Reading side-chain changes in a minibinder against a DUF7513 protein

The target is a DUF7513 domain-containing protein from Halogeometricum borinquense, possibly just one domain of it. Its site combines a helical stretch near the N-terminus with strands, loops and the C-terminal tail.

Target sequence: MSLLEKYLAGFQLRSRKPTFEPGTRVSVFITGQDGTDLVARVGDSKIRITDAPVEYLNDRVLVEIDEFDDNDHVAEGTFIEKVGESSF

Starting binder, 71 residues in three helices: DPQPLSEERRQQIEIFIMNAFYILEDYIDKGDKAAAQNMLDFALKFLKEEGIFDEEYKEYLEEAREKIAAL

The two are predicted to dock like this:
């Protein structure tokens, strides 16, 4: 694959904006913190997670999607539980 | 052997990959070689267990491997 094709492939992965349907559950790594909320980045979309212990930063958690804003691609979700290795 | 993927499962895999690559890149940017290697190994195991051999992911992961080795 040419250098240009590799660059475009990487750009596609980082620039994707997946959507999240309210009422569904997703498993994600918590990637950061924004104020008092923890955050999981998924491509160019973001899930703001409430009620998650800060000690789970960089851990995988199950989140229920409460709302999703199609304009800014930010979901609001509530922490349910830490996901263990058996979930793979 | 992997089964043909449903659209729902393919979407779940894509979400995992985009989310995992974000944290992998963050570990690399911070210079945390051990954490980056652990995350890379986890992502490779996940893709192998799901039967995912897409060239796009493979190339990305090889680039990440080279960056980690340089840490």
């Amino acid at each position: 694959m040419s250098l240009l094709e590799k660059y475009l492939a990487g750009f596609q992965l980082r620039s994707r904006k997946p959507t999240f349907e309210p009422g569904t559950r997703v498993s994600v790594f918590i990637t950061g913190q924004d104020g008092t909320d923890l955050v999981a980045r998924v491509g160019d979309s973001k899930i703001r997670i409430t009620d998650a212990p800060v000690e789970y930063l960089n851990d995988r958690v199950l989140v229920e999607i409460d709302e999703f804003d199609d304009n800014d691609h930010v979901a609001e979700g509530t922490f349910i539980e830490k996901v263990g290795e058996s979930s793979f | 052997d992997p089964q043909p993927l449903s659209e729902e499962r393919r979407q779940q895999i894509e979400i995992f990959i985009m989310n995992a690559f974000y944290i992998l890149e963050d570990y690399i940017d911070k210079g945390d070689k051990a954490a980056a290697q652990n995350m890379l190994d986890f992502a490779l195991k996940f893709l192998k267990e799901e039967g995912i051999f897409d060239e796009e992911y493979k190339e990305y992961l090889e680039e990440a491997r080279e960056k980690i080795a340089a840490l």

All structures and outcomes here are a model's predictions, not laboratory measurements. Each variant is built on the best design so far and compared with it. Replacements are always in the binder.

What does p.Asn19Trp do? Asn19, in helix 1, rests against target Val28, Phe29 and Val42 and hydrogen-bonds to the backbone of Phe29 and Arg41.

Prediction: The effect is strongly negative, and no reliable complex emerges. Tryptophan probably cannot fit this space or reproduce the amide's backbone bonds.

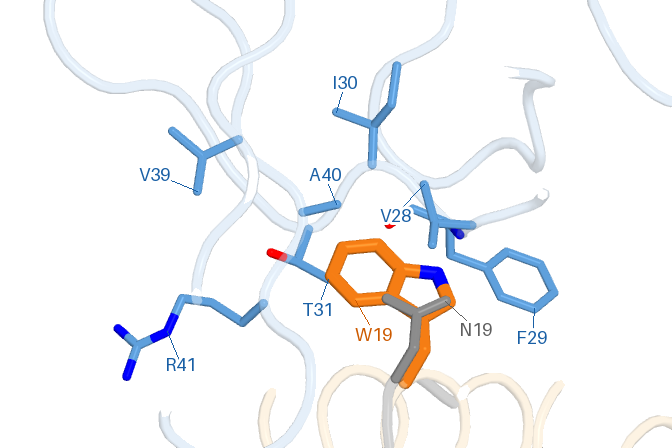
p.Asn19Trp laid onto the earlier pose near target Val28, Phe29 and Arg41, with the old side chain gray, the new orange and the target blue. In every panel, a dashed line is a polar contact in that particular model; the text follows the consensus of the predictions, so the two can differ.

How does p.Asn19Met + p.Glu49Tyr fare? Asn19 bonds to the target backbone, while Glu49 in helix 2 has no lasting contact.

Prediction: The pair is computed to be very unfavorable, leaving the binder's placement uncertain. Methionine's lack of an amide is a plausible cause, though Tyr49 may contribute.

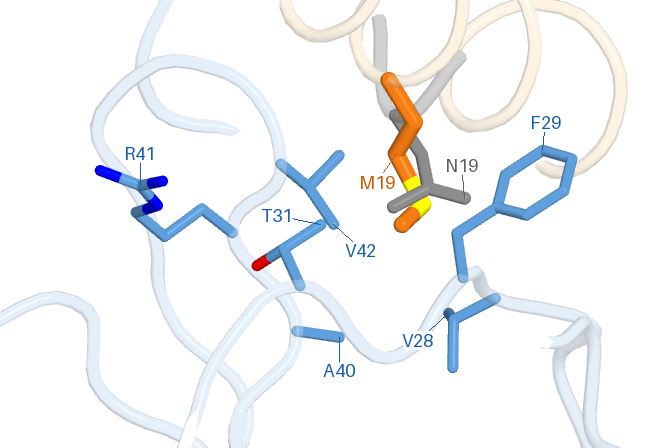
p.Asn19Met beside target Val28, Phe29, Arg41 and Val42.

What follows from p.Phe21Leu? Phe21, in helix 1, lies against target Leu13.

Prediction: The effect is about neutral. Leucine keeps that contact, suggesting that this hydrophobic pairing needs no ring. The starting design stays.

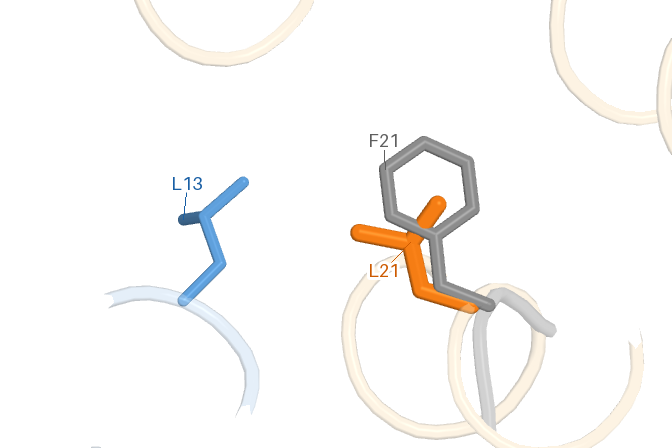
p.Phe21Leu next to target Leu13.

What about p.Leu40His? Leu40, in helix 2, makes no regular contact with the target.

Prediction: The effect is positive, and this becomes the best design so far. His40 also stays clear of the target, but the binder shifts. Its Glu7 and Arg10 reach target Arg14, while Phe21 leaves target Leu13 and Tyr22 leaves target Thr31. The contacts do not explain the gain.

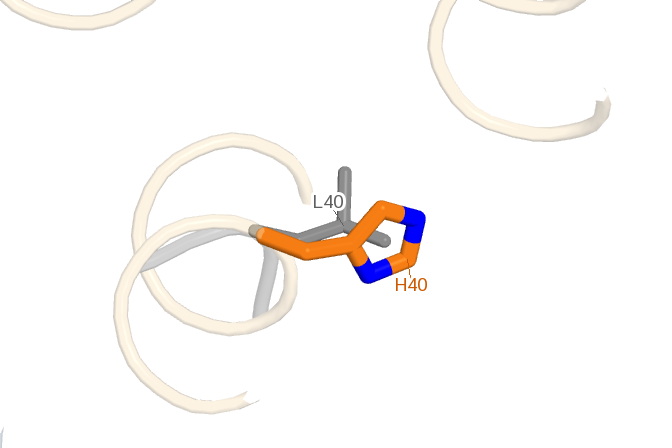
p.Leu40His, with no target residue close enough to draw.

How does p.Phe46Tyr + p.Glu56Val compare? Phe46 in helix 2 grazes target Arg60, and Glu56 in helix 3 rests on target Gly10 and Phe11.

Prediction: Little changes, and the pair is not kept. Both new residues retain the old contacts, so neither position seems demanding in this pose.

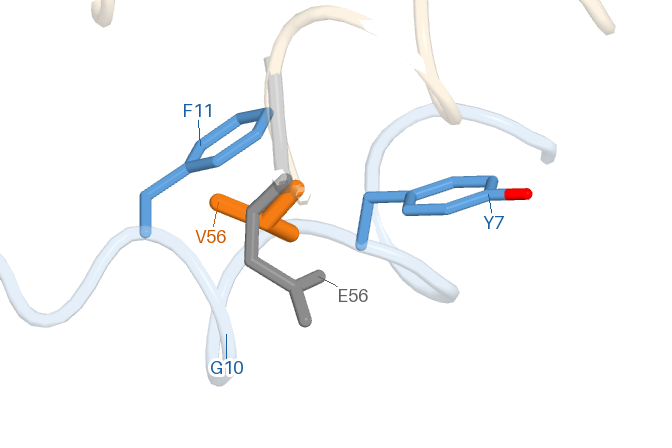
p.Glu56Val near target Tyr7, Gly10 and Phe11.

What happens with p.Ala35Lys? Ala35, in helix 2, has no persistent partner on the target.

Prediction: The replacement is computed to be unfavorable. Lysine finds no partner either, and the binder moves, taking Glu7 and Arg10 away from target Arg14. No direct contact accounts for this.

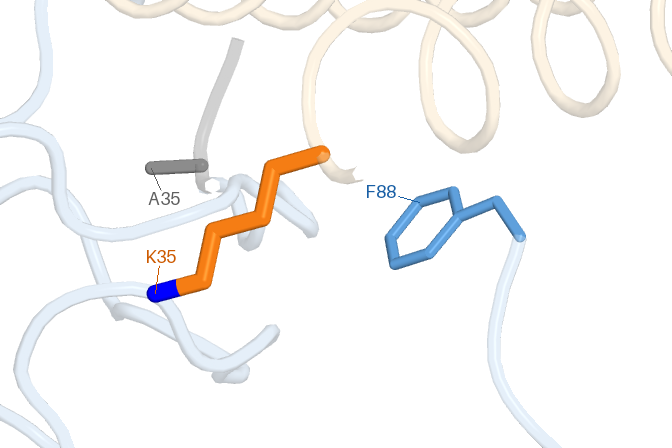
p.Ala35Lys near target Phe88.

Where does p.Phe16Tyr + p.Tyr27Asp lead? In helix 1, Phe16 brushes target Phe29 and Arg60, and Tyr27 brushes target Asn58.

Prediction: The effect is negative. Tyr16 meets target Ser27 and hydrogen-bonds to Arg60, Asp27 loses touch, and the pose shifts. A new hydrogen bond does not ensure a better design, though either replacement could be responsible.

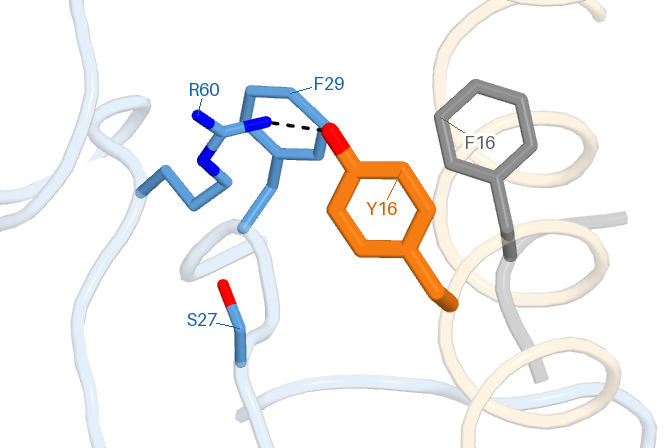
p.Phe16Tyr among target Ser27, Phe29 and Arg60.

What comes of p.Glu7Gln + p.Phe46Asp? Glu7 in helix 1 forms a salt bridge with target Arg14, and Phe46 just reaches target Arg60.

Prediction: This variant is computed to be unfavorable. Neither new residue holds a contact, and the binder repositions. The lost charge pair or the lost hydrophobic ring could be the cause.

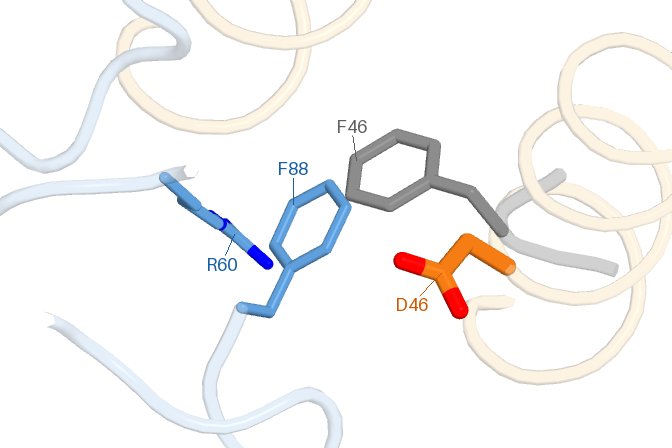
p.Phe46Asp near target Arg60 and Phe88.

How does the design respond to p.Glu14Val + p.Phe21Tyr? Glu14 in helix 1 lies on target Leu13 and Arg14, and Phe21 on target Leu4 and Phe11.

Prediction: The effect is negative. In a shifted pose, Val14 only skims target Arg16 and Tyr21 loses contact. Removing an acid near arginines may hurt, as may adding a hydroxyl to a hydrophobic contact.

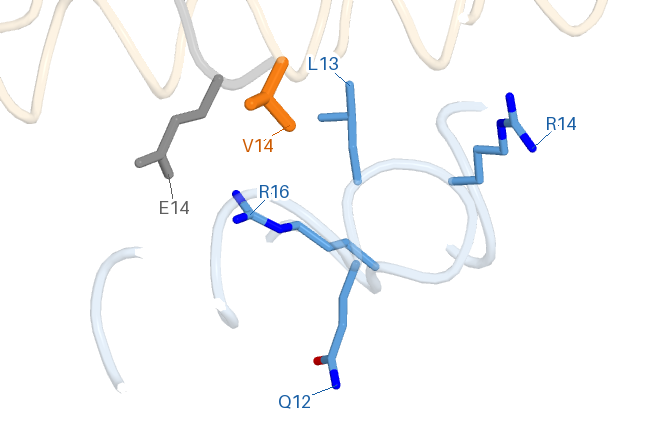
p.Glu14Val near target Leu13, Arg14 and Arg16.

What does p.Asn19Phe + p.Tyr22Phe bring? Asn19 bonds to the backbone of target Phe29 and Arg41, while Tyr22 in helix 1 touches target Leu4, Arg41 and Gly43.

Prediction: The pair is computed to be highly unfavorable, with no dependable pose. Loss of the Asn19 amide is again the likelier reason, although Phe22 is not tested alone.

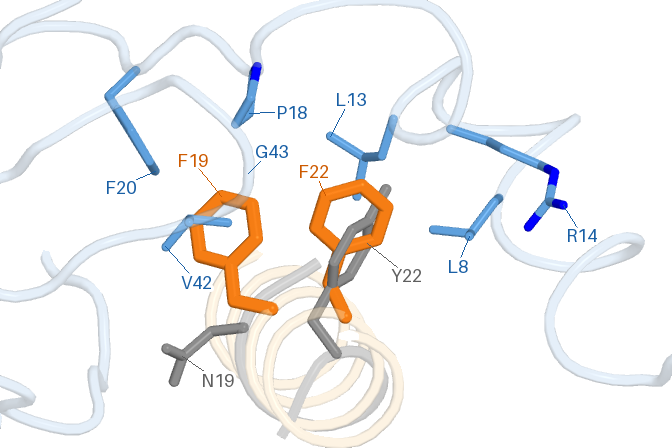
p.Asn19Phe + p.Tyr22Phe, with target Leu13, Phe20, Val42 and Gly43.

What is the result of p.Glu14Gln + p.Ile17Gln? Glu14 contacts target Leu13 and Arg14, and Ile17 in helix 1 nestles against target Phe11 and Leu13.

Prediction: The effect is strongly negative. Gln14 loses contact, and Gln17 hydrogen-bonds to target Tyr7. That bond probably compensates poorly for the lost hydrophobic packing, and the missing acid may add to the cost.

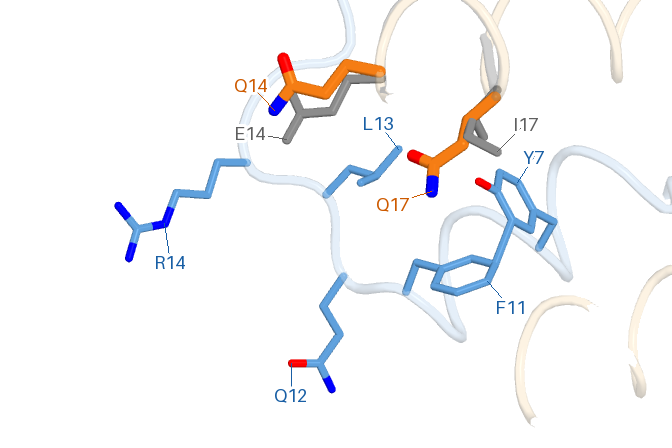
p.Ile17Gln + p.Glu14Gln near target Tyr7, Phe11, Leu13 and Arg14.

How does p.Tyr22Trp + p.Tyr27Val turn out? Tyr22 touches target Leu4, Arg41 and Gly43, while Tyr27 grazes target Asn58.

Prediction: The pair is computed to be favorable and becomes the best design so far, retaining His40. Trp22 lies against target Thr31 and Arg41, and Val27 has no lasting contact. As the pose shifts, binder Phe16 settles on target Val28 and Phe29. The broad indole may suit the arginine's flat group, but the credit belongs to the pair. Binder Glu7 loses its salt bridge to target Arg14, so that bridge appears dispensable.

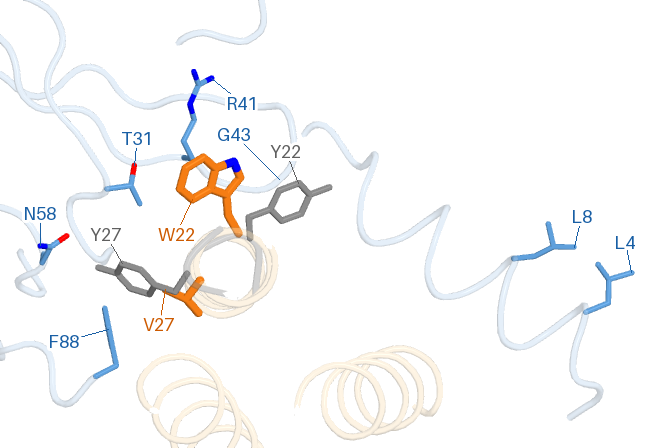
p.Tyr22Trp + p.Tyr27Val near target Thr31, Arg41 and Asn58.

What does p.Glu56Asp change? Glu56 now forms a salt bridge with target Arg16.

Prediction: The effect is essentially neutral, and Glu56 stays. The shorter acid makes the same bridge, and the earlier valine variant also suggests a tolerant position.

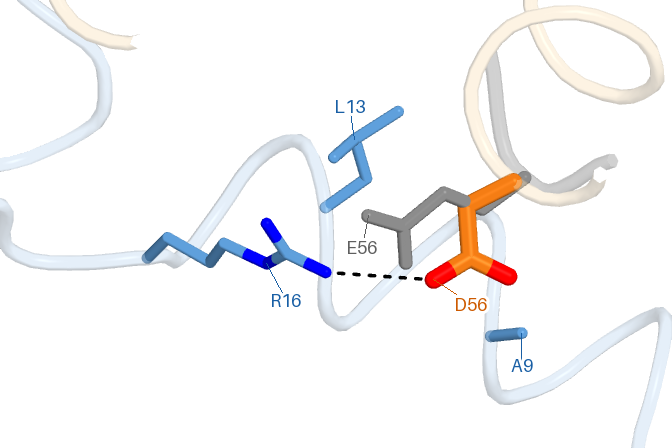
p.Glu56Asp near target Ala9, Leu13 and Arg16.

What is the effect of p.Met18Tyr? Met18, in helix 1, fits against target Leu13, Arg16 and Val42.

Prediction: It is computed to be unfavorable. Tyr18 reaches further, to target Leu8, Pro18 and Gly43, and hydrogen-bonds to the Ser15 backbone. However, the binder shifts, and its Glu25 and Glu56 lose their salt bridges. The rigid ring likely disturbs a fit that flexible methionine allows.

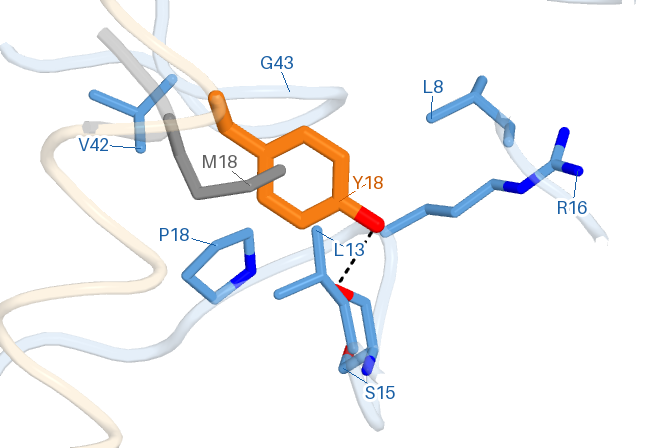
p.Met18Tyr among target Leu13, Ser15, Arg16, Pro18 and Val42.

What about p.Phe16Leu + p.Asn19Asp? Phe16 rests on target Val28, Phe29 and Arg60, and Asn19 bonds to the backbone of target Phe29 and Arg41.

Prediction: The effect is strongly negative. The pose shifts, with Leu16 only skimming target Ser27. Asp19 keeps the bond to Phe29 but loses the one to Arg41, presumably because a carboxylate cannot donate a hydrogen bond. Either loss could matter.

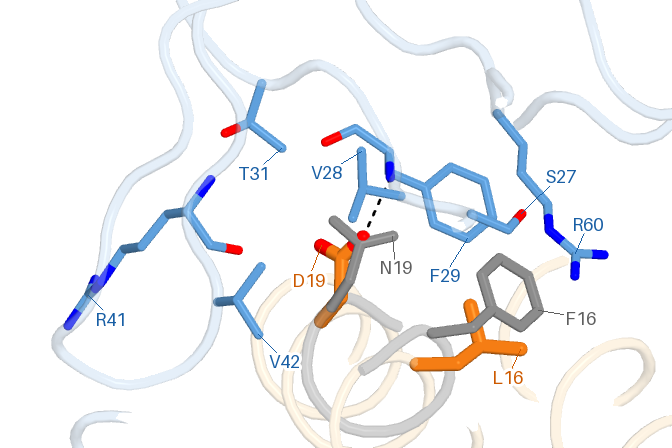
p.Asn19Asp + p.Phe16Leu near target Ser27, Val28, Phe29 and Arg41.

How does p.Trp22Gln + p.Tyr60Trp perform? Trp22 covers target Thr31 and Arg41, and Tyr60 in helix 3 leans on target Leu13.

Prediction: This variant is computed to be very unfavorable. Gln22 retains only Arg41, while Trp60 still meets Leu13. That points to the lost ring at position 22, without clearing Trp60.

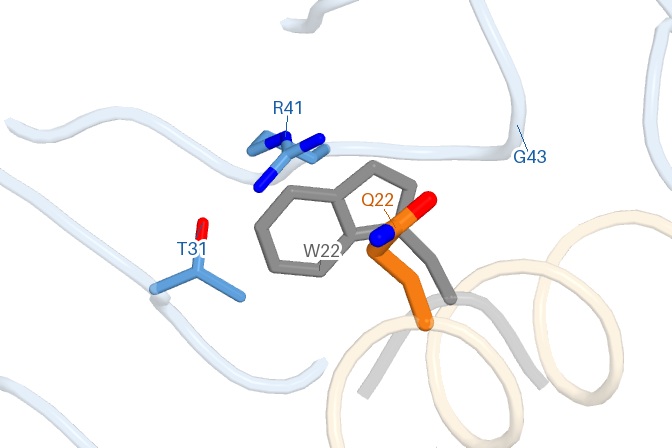
p.Trp22Gln near target Thr31, Arg41 and Gly43.

What follows from p.Tyr57Ile + p.Tyr60Met? Both tyrosines, in helix 3, press on target Leu13.

Prediction: The effect is negative. Both new side chains move to target Phe11, with Met60 also meeting Tyr7. In the shifted pose, binder Gln12 loses its bond to the target Arg25 backbone. The rings may help hold helix 3 over Leu13.

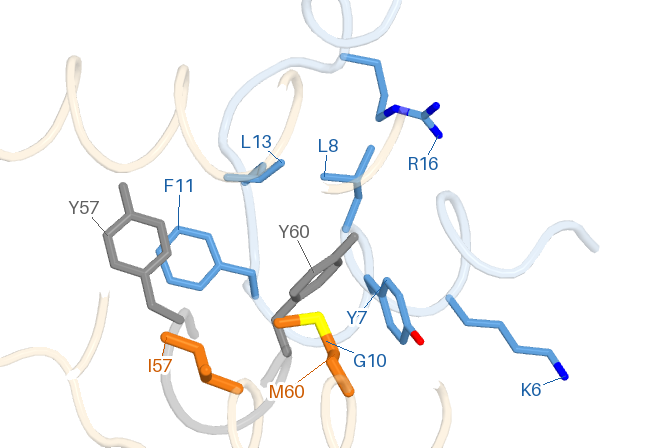
p.Tyr60Met + p.Tyr57Ile near target Tyr7, Phe11 and Leu13.

What does p.Glu25Asp + p.Asn38Arg do? Glu25 in helix 1 forms a salt bridge with target Arg14, and Asn38 in helix 2 just reaches target Ser87.

Prediction: The pair is computed to be favorable and is carried forward. Asp25 keeps the bridge, Arg38 hydrogen-bonds to the Ser87 backbone, and binder Tyr60 gains a hydrogen bond to target Arg14. Arginine's reach and the shorter acid may both help, but neither is tested alone.

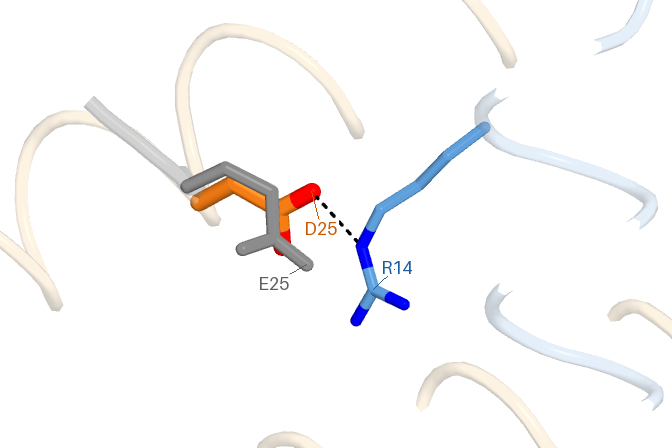
p.Glu25Asp beside target Arg14.

The overall best design carries p.Tyr22Trp + p.Glu25Asp + p.Tyr27Val + p.Asn38Arg + p.Leu40His. It is predicted to be far better than the start, with a confidently modelled interface.

Final sequence: DPQPLSEERRQQIEIFIMNAFWILDDVIDKGDKAAAQRMHDFALKFLKEEGIFDEEYKEYLEEAREKIAAL

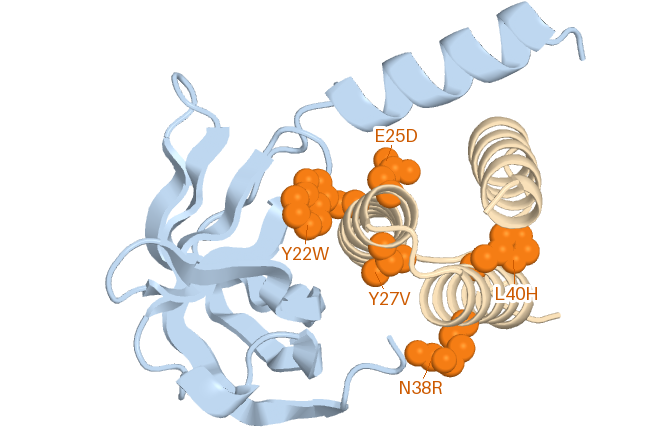
The final complex, with the target pale blue, the binder pale orange and the changed side chains as orange spheres.

Against this target, the predictions favor a first helix anchored by Asn19, whose amide bonds to the backbone of target Phe29 and Arg41. Every variant replacing it fares far worse. Around it they favor hydrophobic side chains: Phe16 on target Val28 and Phe29, flexible Met18 by target Leu13 and Pro18, and a large aromatic at position 22 over target Thr31 and Arg41. Binder Ile15, Ile23, Met39 and Phe42 complete the modelled packing but are never varied.

Target Leu13 takes phenylalanine or leucine at binder position 21, along with Tyr57 and Tyr60. At the edges, the favored design sets Glu14 against target Arg16, Asp25 against target Arg14, and Arg38 against the target's tail.

The predictions argue against bulk or charge at position 19, tyrosine at 18 and lysine at 35. Less certainly, since these come from paired replacements, they discourage losing the acid at 14 or placing glutamine at 17 or 22. Extra contacts alone are a poor guide, because a replacement can move the whole binder.